Substitutions in a nanobody designed against a HicA family toxin

The starting design is a 117-residue nanobody with no reliably predicted position on its target, a type II toxin-antitoxin system HicA family toxin from the Microgenomates group. Every structure and binding outcome here is computed, and none is measured.

Target sequence: MKILFGHYELCKCLDKLGFVPEKQHGTSHVKFSTPKGHTVPKGSRPFIIVIYNKKQYHPHTCSSYLRQIVQLGFDRDIVITYLQDQY

Starting nanobody: EVQLVESGGGLVQPGGSLRLSCVGSGRIRGILYMGWYRQAPGQEPEFLARITLFGRIEYADSVKGRFTISRDLAKSTVYLQMDYLKPEDTAVYYCNAFLIRGFEEAWGQGTQVTVSS

Structure prediction before any mutation:
């Protein structure tokens, strides 16, 4: 089952998980670094690049973001819950 | 778009306190975080504090324990309480906001804080 969301829901989820945002000058990207003190698996980059999209990402992009967050050591069910919050 | 207006700056003696305010107008629900920076003449801007959409707070080590950021969501206002001020805190203080829509930053005009006897 695919979970659909846009950049707004993704940013809110990453904030709730404790990620630290940093604007990437000259791009439509924001780098969200993993929370301070959070241990990531070996070989993983400790950040997620969020690309601006006004409404909703393509389903494959949504799956990719969900996979990236989970691969950084976050619980899948909690992440899905945060992505579906209406804040 | 979001407009930010700072207030509360001024001249204060060492050891004194000031409370800065930053009033936002426009589409407030599109803000990922709001925060404070300062810049003294001839120096790079220095991050001081920020508060995120869900209320997480970060401080620069240089001001931790002396400065407190807070907000009043009903008034669309963020505050910076500055205690135990030192001459080294003399600078122009800027409020900023990071907008989720467009991934753009908004900045206020700045307010002067001068700590001198």
């Amino acid at each position: 089952m695919k979970i659909l969301f846009g950049h707004y829901e993704l940013c809110k989820c990453l904030d709730k998980l404790g990620f630290v945002p940093e604007k990437q000058h000259g791009t439509s990207h924001v780098k969200f670094s993993t929370p301070k003190g959070h241990t990531v698996p070996k070989g993983s980059r400790p950040f997620i690049i969020v690309i601006y999209n006004k409404k909703q990402y393509h389903p494959h992009t949504c799956s990719s973001y969900l996979r990236q967050i989970v691969q950084l050591g976050f619980d899948r069910d909690i992440v899905i819950t945060y992505l579906q919050d209406q804040y | 778009e979001v407009q930010l207006v700072e207030s509360g700056g001024g001249l204060v003696q060492p050891g004194g306190s000031l409370r800065l305010s930053c009033v936002g107008s426009g589409r407030i629900r599109g803000i990922l975080y709001m925060g404070w920076y300062r810049q003294a003449p001839g120096q790079e801007p220095e991050f001081l504090a920020r508060i995120t959409l869900f209320g997480r707070i970060e401080y620069a080590d240089s001001v931790k324990g002396r400065f407190t950021i807070s907000r009043d969501l009903a008034k669309s206002t963020v505050y910076l309480q500055m205690d135990y001020l030192k001459p080294e805190d003399t600078a122009v203080y800027y409020c900023n906001a990071f907008l989720i829509r467009g991934f753009e930053e908004a900045w206020g005009q700045g307010t002067q804080v001068t700590v001198s006897s």

Numbering runs sequentially along each chain and follows no antibody scheme. Each step makes one substitution in the nanobody and is compared with the baseline, the best design so far.

Step 1 changes arginine 50 to methionine in CDR2. With the complex unsettled, Arg50 has no known partner. Under this variant, interaction with the target is predicted to be disfavoured. The uncharged replacement leaves the placement uncertain, so no contacts explain the drop.

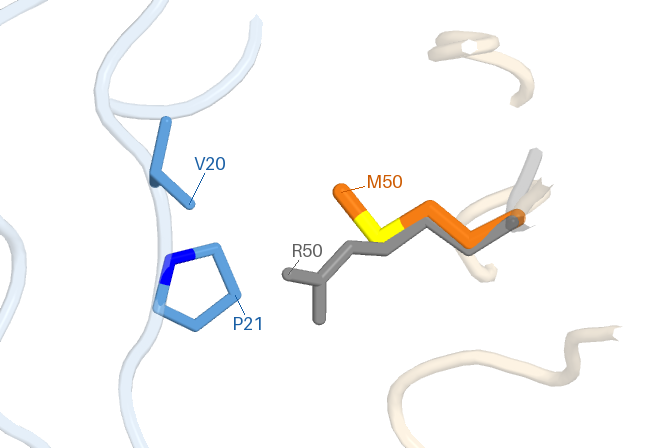
Arginine 50 to methionine near target Val20 and Pro21, with the old side chain gray, the new one orange and target residues blue. These views use one predicted model apiece and draw its polar contacts as dashes; some don't hold up in repeat predictions, and the text doesn't count them.

Step 2 changes the same unpartnered arginine 50 to tyrosine. This mutant looks like a step backward in the prediction. The aromatic ring brings no dependable binding mode either, and the cause stays unclear.

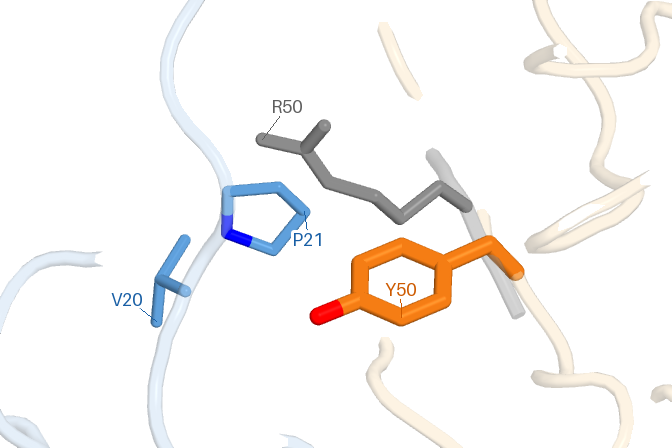
Arginine 50 to tyrosine, with target Val20 and Pro21.

Step 3 changes phenylalanine 103 to methionine in CDR3, where contacts are likewise undefined. With methionine, the nanobody likely ranks below the baseline in predicted binding. A flexible chain replaces a rigid ring, but the complex is too uncertain to show why that matters.

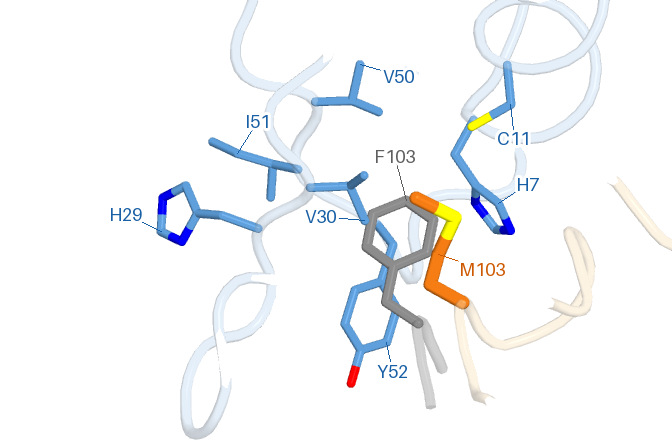
Phenylalanine 103 to methionine, with target residues including His7, Val30 and Tyr52.

Step 4 changes phenylalanine 98 to leucine, another CDR3 position without established contacts. The computed binding outcome, relative to the baseline, is a large gain. The nanobody now takes a well-defined position, with Leu98 against target Lys23 and Val30. Leucine may suit the space beside valine and the hydrocarbon stem of lysine better than a bulky ring does. This design becomes the baseline.

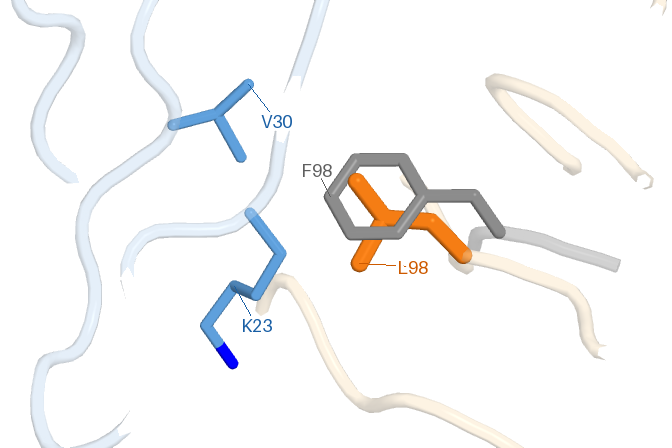
Phenylalanine 98 to leucine, with target Lys23 and Val30.

Step 5 changes glycine 102 to proline in CDR3. Gly102 only grazes target Tyr52. Under this variant, binding is predicted to be strongly disfavoured. Pro102 makes no lasting contact, and its neighbours suffer: Phe103 loses its backbone hydrogen bond to target Lys23 and its packing on His29, while Glu105 loses a hydrogen bond to target His25. The loop probably needs a backbone shape that glycine allows and proline forbids.

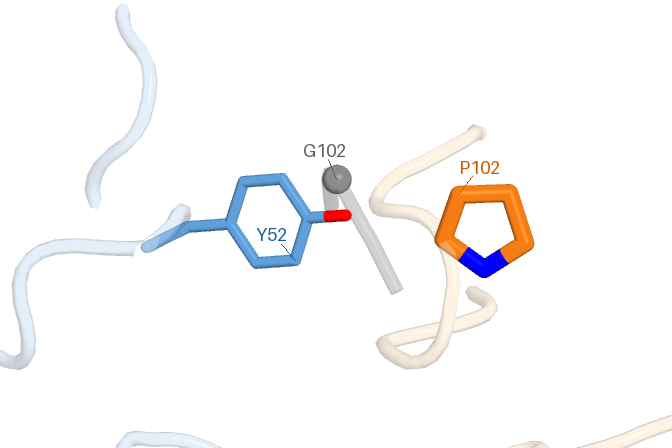
Glycine 102 to proline near target Tyr52, with the old binder laid onto the new pose.

Step 6 changes phenylalanine 54 to lysine in CDR2. Phe54 lies against target Lys12, Asp15, Lys16 and Tyr87, and its backbone hydrogen-bonds to Asp15. As modelled, the mutant looks like a setback. Lys54 keeps the Asp15 and Lys16 contacts but lets go of Lys12 and Tyr87. Nanobody Tyr33 loses its bond to the target Lys23 backbone, and Arg56 its links to target Asp15 and Phe19. A positive chain is plausibly a poor replacement for a ring between two lysines.

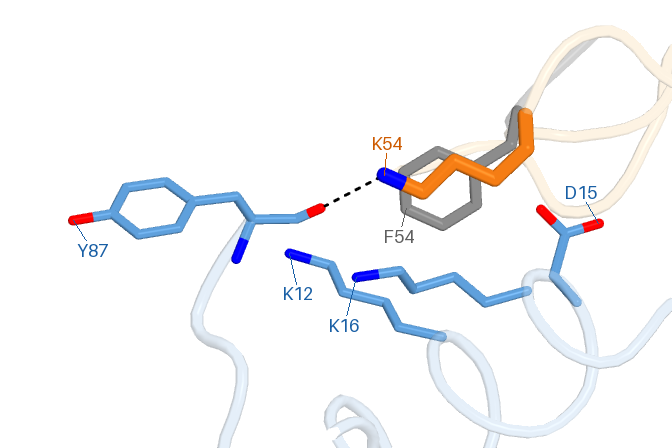
Phenylalanine 54 to lysine, with target Lys12, Asp15, Lys16 and Tyr87.

Step 7 changes glutamate 104 to arginine in CDR3. Glu104 has no persistent contact with the target. With arginine, the nanobody is expected to bind about as well as the baseline. Arg104 also finds no partner, which probably explains why reversing the charge matters so little. Glutamate stays.

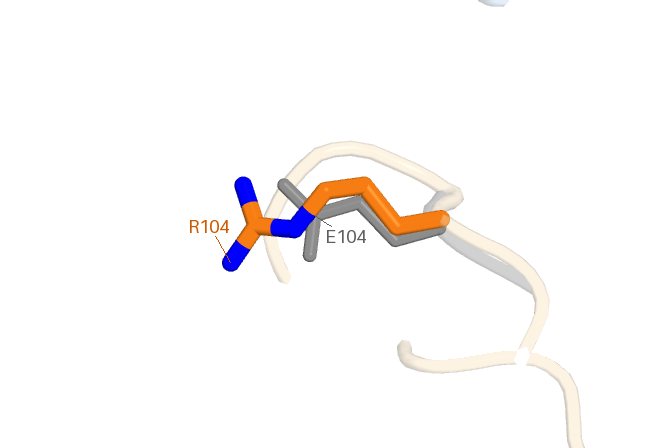
Glutamate 104 to arginine, with no target residue close enough to draw.

Step 8 changes leucine 32 to arginine in CDR1. Leu32 rests on target Pro21 and Phe32. The predicted outcome against the baseline is a large loss. The complex no longer has a reliable arrangement. A long, charged side chain is probably hard to accommodate on this nonpolar patch, where it would shed water without compensation.

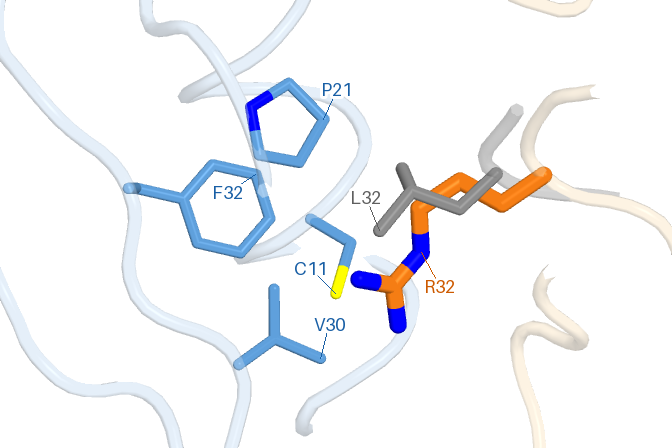
Leucine 32 to arginine, with the variant laid onto the earlier design's pose beside target Cys11, Pro21, Val30 and Phe32.

Step 9 changes phenylalanine 103 to leucine. In the baseline, the ring sits among target His7, Cys11, His29, Val30, Val50 and Tyr52, and the backbone hydrogen-bonds to Lys23. Under the leucine variant, the modelled interaction is disfavoured. Leu103 keeps that bond and most of the packing, and reaches target Ile51, but loses Cys11 and His29. Together with the methionine result, this suggests that the pocket needs the breadth of a ring as well as hydrophobicity.

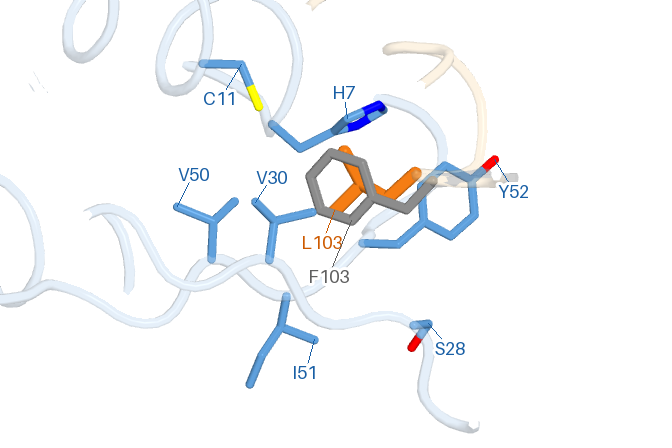
Phenylalanine 103 to leucine, with target residues including His7, Cys11, Val30, Ile51 and Tyr52.

Step 10 changes tyrosine 33 to tryptophan in CDR1. Tyr33 leans on target Pro21 and hydrogen-bonds to the backbone of Lys23. In the computation, this mutant looks like a step backward. Trp33 retains Pro21 but not the bond. Also gone are nanobody Thr52's contact with target Pro21, and the bonds from Phe103 to target Lys23 and from Glu105 to target His25. The larger ring, lacking a hydroxyl, may shift the surrounding interface.

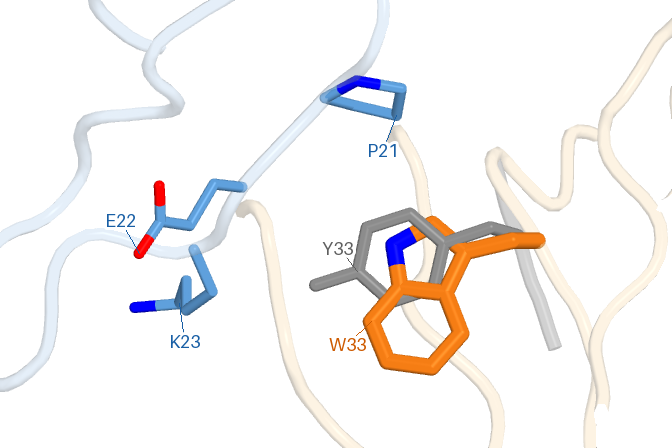
Tyrosine 33 to tryptophan, with target Pro21, Glu22 and Lys23.

Step 11 changes isoleucine 28 to threonine in CDR1. Ile28 does not consistently touch the target. With threonine, the nanobody likely ranks alongside the baseline in predicted binding. Thr28 also stays clear, so the added polarity seems to have little to act on. It is not carried forward.

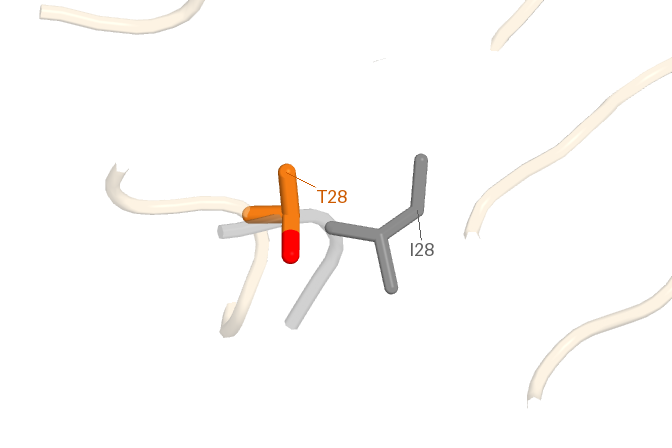
Isoleucine 28 to threonine, with no target residue within drawing range.

Step 12 changes phenylalanine 103 to valine, removing the ring from the pocket around target His7, Val30 and Tyr52. The computed outcome, compared with the baseline, is a large loss. The nanobody's position becomes uncertain again. Valine is shorter than leucine or methionine and probably leaves much of the pocket empty, consistent with Phe103 serving as an anchor.

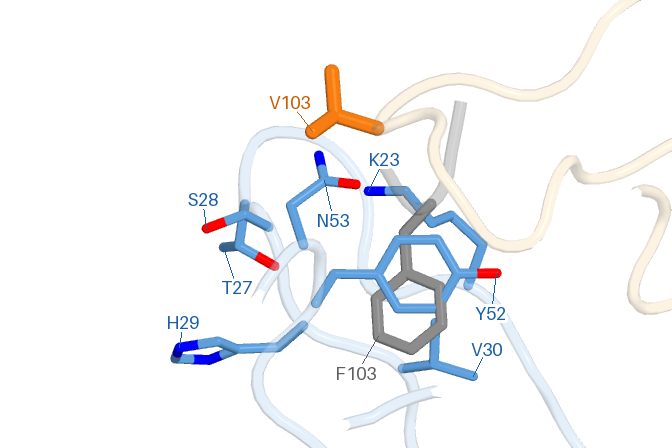
Phenylalanine 103 to valine, with target residues including Lys23, His29, Val30 and Tyr52.

Step 13 changes glutamate 58 to lysine in CDR2. Glu58 just brushes target Val20. Under this variant, predicted binding is essentially unaffected. Lys58 packs against Val20, and nanobody Leu53 gains a backbone bond to target Asp15. Arg56 trades its Asp15 salt bridge and its bond to the target Phe19 backbone for a bond to the Lys16 backbone. These exchanges may cancel, and the baseline stands.

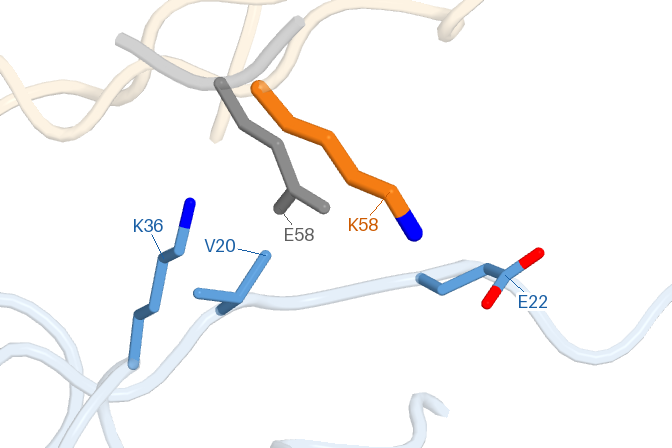
Glutamate 58 to lysine, with target Val20, Glu22 and Lys36.

Step 14 changes phenylalanine 54 to histidine, replacing the ring that touches target Lys12, Asp15, Lys16 and Tyr87. The mutant looks like a wash in the prediction. His54 loses Tyr87 but holds the other three, keeps the backbone bond to Asp15 and adds another hydrogen bond to it. Nanobody Tyr33 and Arg56 lose bonds to the backbones of target Lys23 and Asp15, respectively. Set beside lysine, this suggests that a flat ring suits the site even when polar. Phenylalanine is retained.

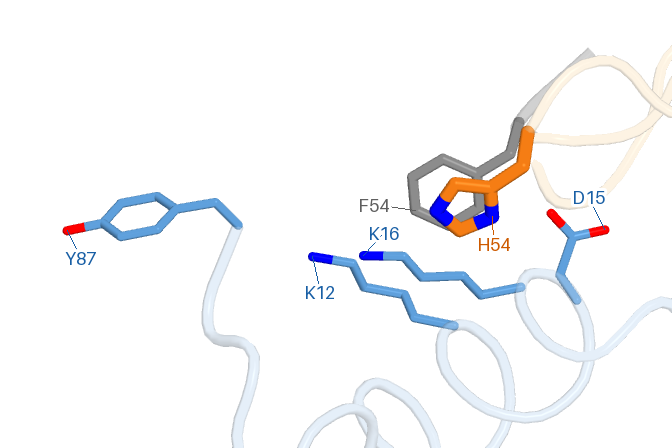
Phenylalanine 54 to histidine, with target Lys12, Asp15, Lys16 and Tyr87.

Step 15 changes leucine 98 to isoleucine. Leu98 sits against target Lys23 and Val30. With isoleucine, the nanobody is predicted to rank far below the baseline as a binder. No dependable placement remains. The two residues have the same size, so shape is the likely issue: isoleucine branches next to the backbone and may crowd the loop. Of the three residues tried here, only leucine gives a well-defined complex.

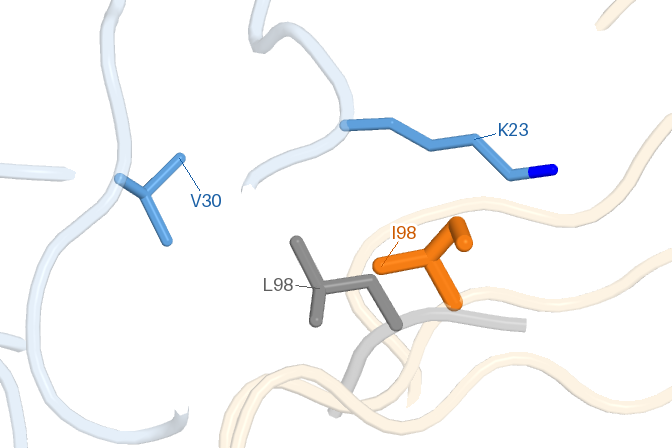
Leucine 98 to isoleucine, with target Lys23 and Val30.

Step 16 changes arginine 50 to asparagine. In the baseline, Arg50 hydrogen-bonds to the backbone of target Pro21. The modelled outcome against the baseline is a wash. Asn50 has no stable contact, and nanobody Glu105 stops touching target Lys23, so both interactions appear dispensable. The position may tolerate polar residues better than methionine or tyrosine, though those were tried on the unsettled starting design. Arginine stays.

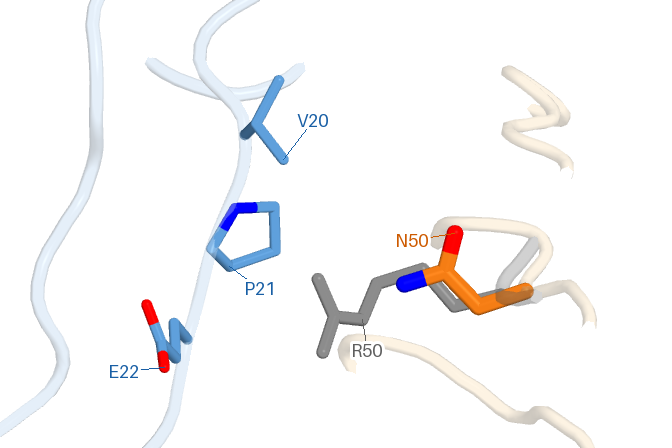
Arginine 50 to asparagine, with target Val20, Pro21 and Glu22.

Step 17 changes tyrosine 59 to phenylalanine in CDR2. Tyr59 makes no regular target contact. Under this variant, the interaction is expected to be about unchanged. Phe59 makes none either, although neighbouring Glu58 settles against target Val20. The hydroxyl appears unimportant to the interface, and the substitution is not kept.

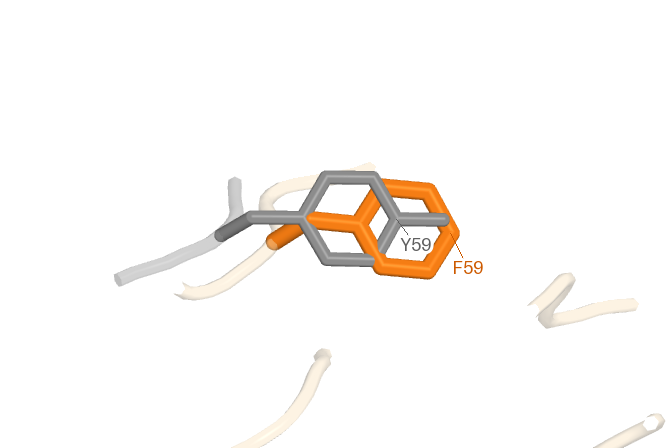
Tyrosine 59 to phenylalanine, with no target residue near enough to show.

Step 18 changes leucine 53 to phenylalanine in CDR2. Leu53 lies against target Lys12. As computed, the mutant looks like an improvement. Phe53 keeps that contact and gains a backbone hydrogen bond to target Asp15, while Arg56 loses its Asp15 salt bridge and its bond to the target Phe19 backbone. The ring may seat the loop better against the helix. The new bond alone is an incomplete explanation, since it also appears in step 13 without benefit. This design becomes the baseline.

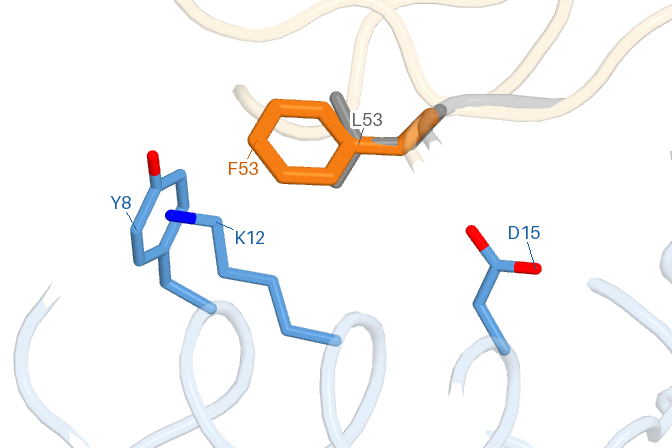
Leucine 53 to phenylalanine, with target Tyr8, Lys12 and Asp15.

Step 19 changes arginine 56 to valine in CDR2. Arg56 now only rests on target Gly18. With valine, the nanobody likely ranks above the baseline in predicted binding. Val56 covers both Gly18 and Val20. Nanobody Thr52, Glu58 and Ile100 gain packing on target Asp15, Val20 and Lys12, respectively, while Phe53 leaves Lys12. A compact nonpolar group probably fits this surface better than an arginine that has lost its polar partners. The substitution is kept.

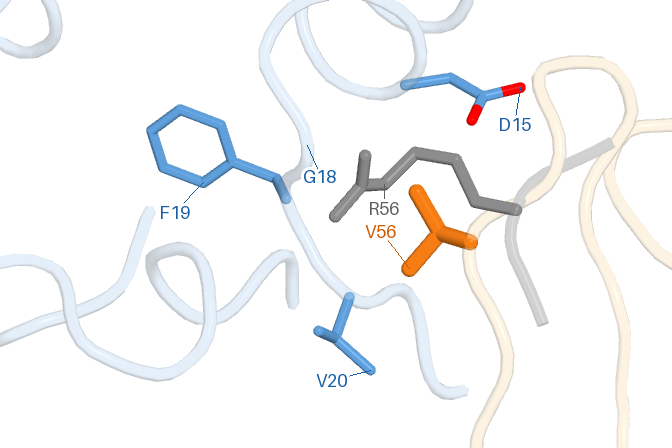
Arginine 56 to valine, with target Asp15, Gly18, Phe19 and Val20.

The best design overall combines phenylalanine 98 to leucine, leucine 53 to phenylalanine and arginine 56 to valine. It is predicted to bind far better than the start, with a confidently modelled interface.

Final nanobody: EVQLVESGGGLVQPGGSLRLSCVGSGRIRGILYMGWYRQAPGQEPEFLARITFFGVIEYADSVKGRFTISRDLAKSTVYLQMDYLKPEDTAVYYCNALLIRGFEEAWGQGTQVTVSS

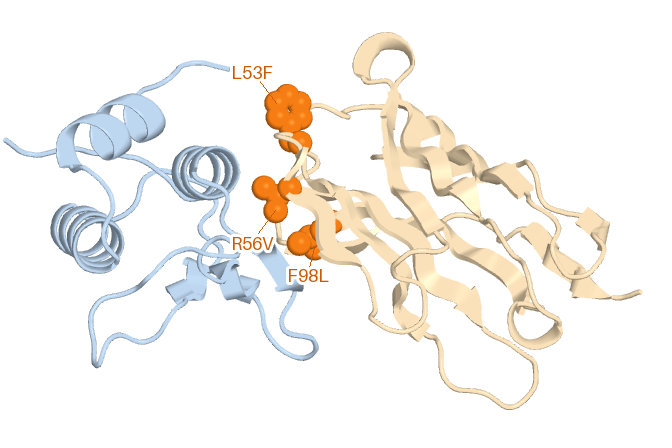
The whole final complex, with the target pale blue, the binder pale orange and side chains that differ from the start as orange spheres.

The predictions favour a binder that covers the target's helix from His7 to Lys16 and the neighbouring strands with closely fitted, mostly nonpolar side chains. In CDR3, they favour phenylalanine at 103, filling the pocket of target His7, Cys11, His29, Val30, Val50 and Tyr52 while its backbone bonds to Lys23. Leucine at 98 lies against that same lysine, and glycine is preferred to proline at 102. Ile100, never varied, spans target His7, Tyr8, Cys11 and Lys12.

In CDR1, they favour leucine at 32 on target Pro21 and Phe32, and tyrosine at 33 reaching the Lys23 backbone. Nanobody Arg29, also untested, bonds to target Lys12 and Tyr87. CDR2 gathers around target Asp15, which takes hydrogen bonds from Thr52 and the backbones of residues 53 and 54. Here the predictions prefer phenylalanine at 53, a phenylalanine or histidine ring at 54, and compact valine at 56 over target Gly18 and Val20.

The substitutions to avoid, on these predictions, are smaller aliphatic residues at 103, phenylalanine or isoleucine at 98, proline at 102, tryptophan at 33, and positive side chains at 32 or 54. Methionine and tyrosine at 50 fare poorly, at least in the starting design. Positions 28, 58, 59 and 104 each tolerate the substitution tried, and framework Lys64 remains near target Lys36, a like-charge pairing whose cost is untested.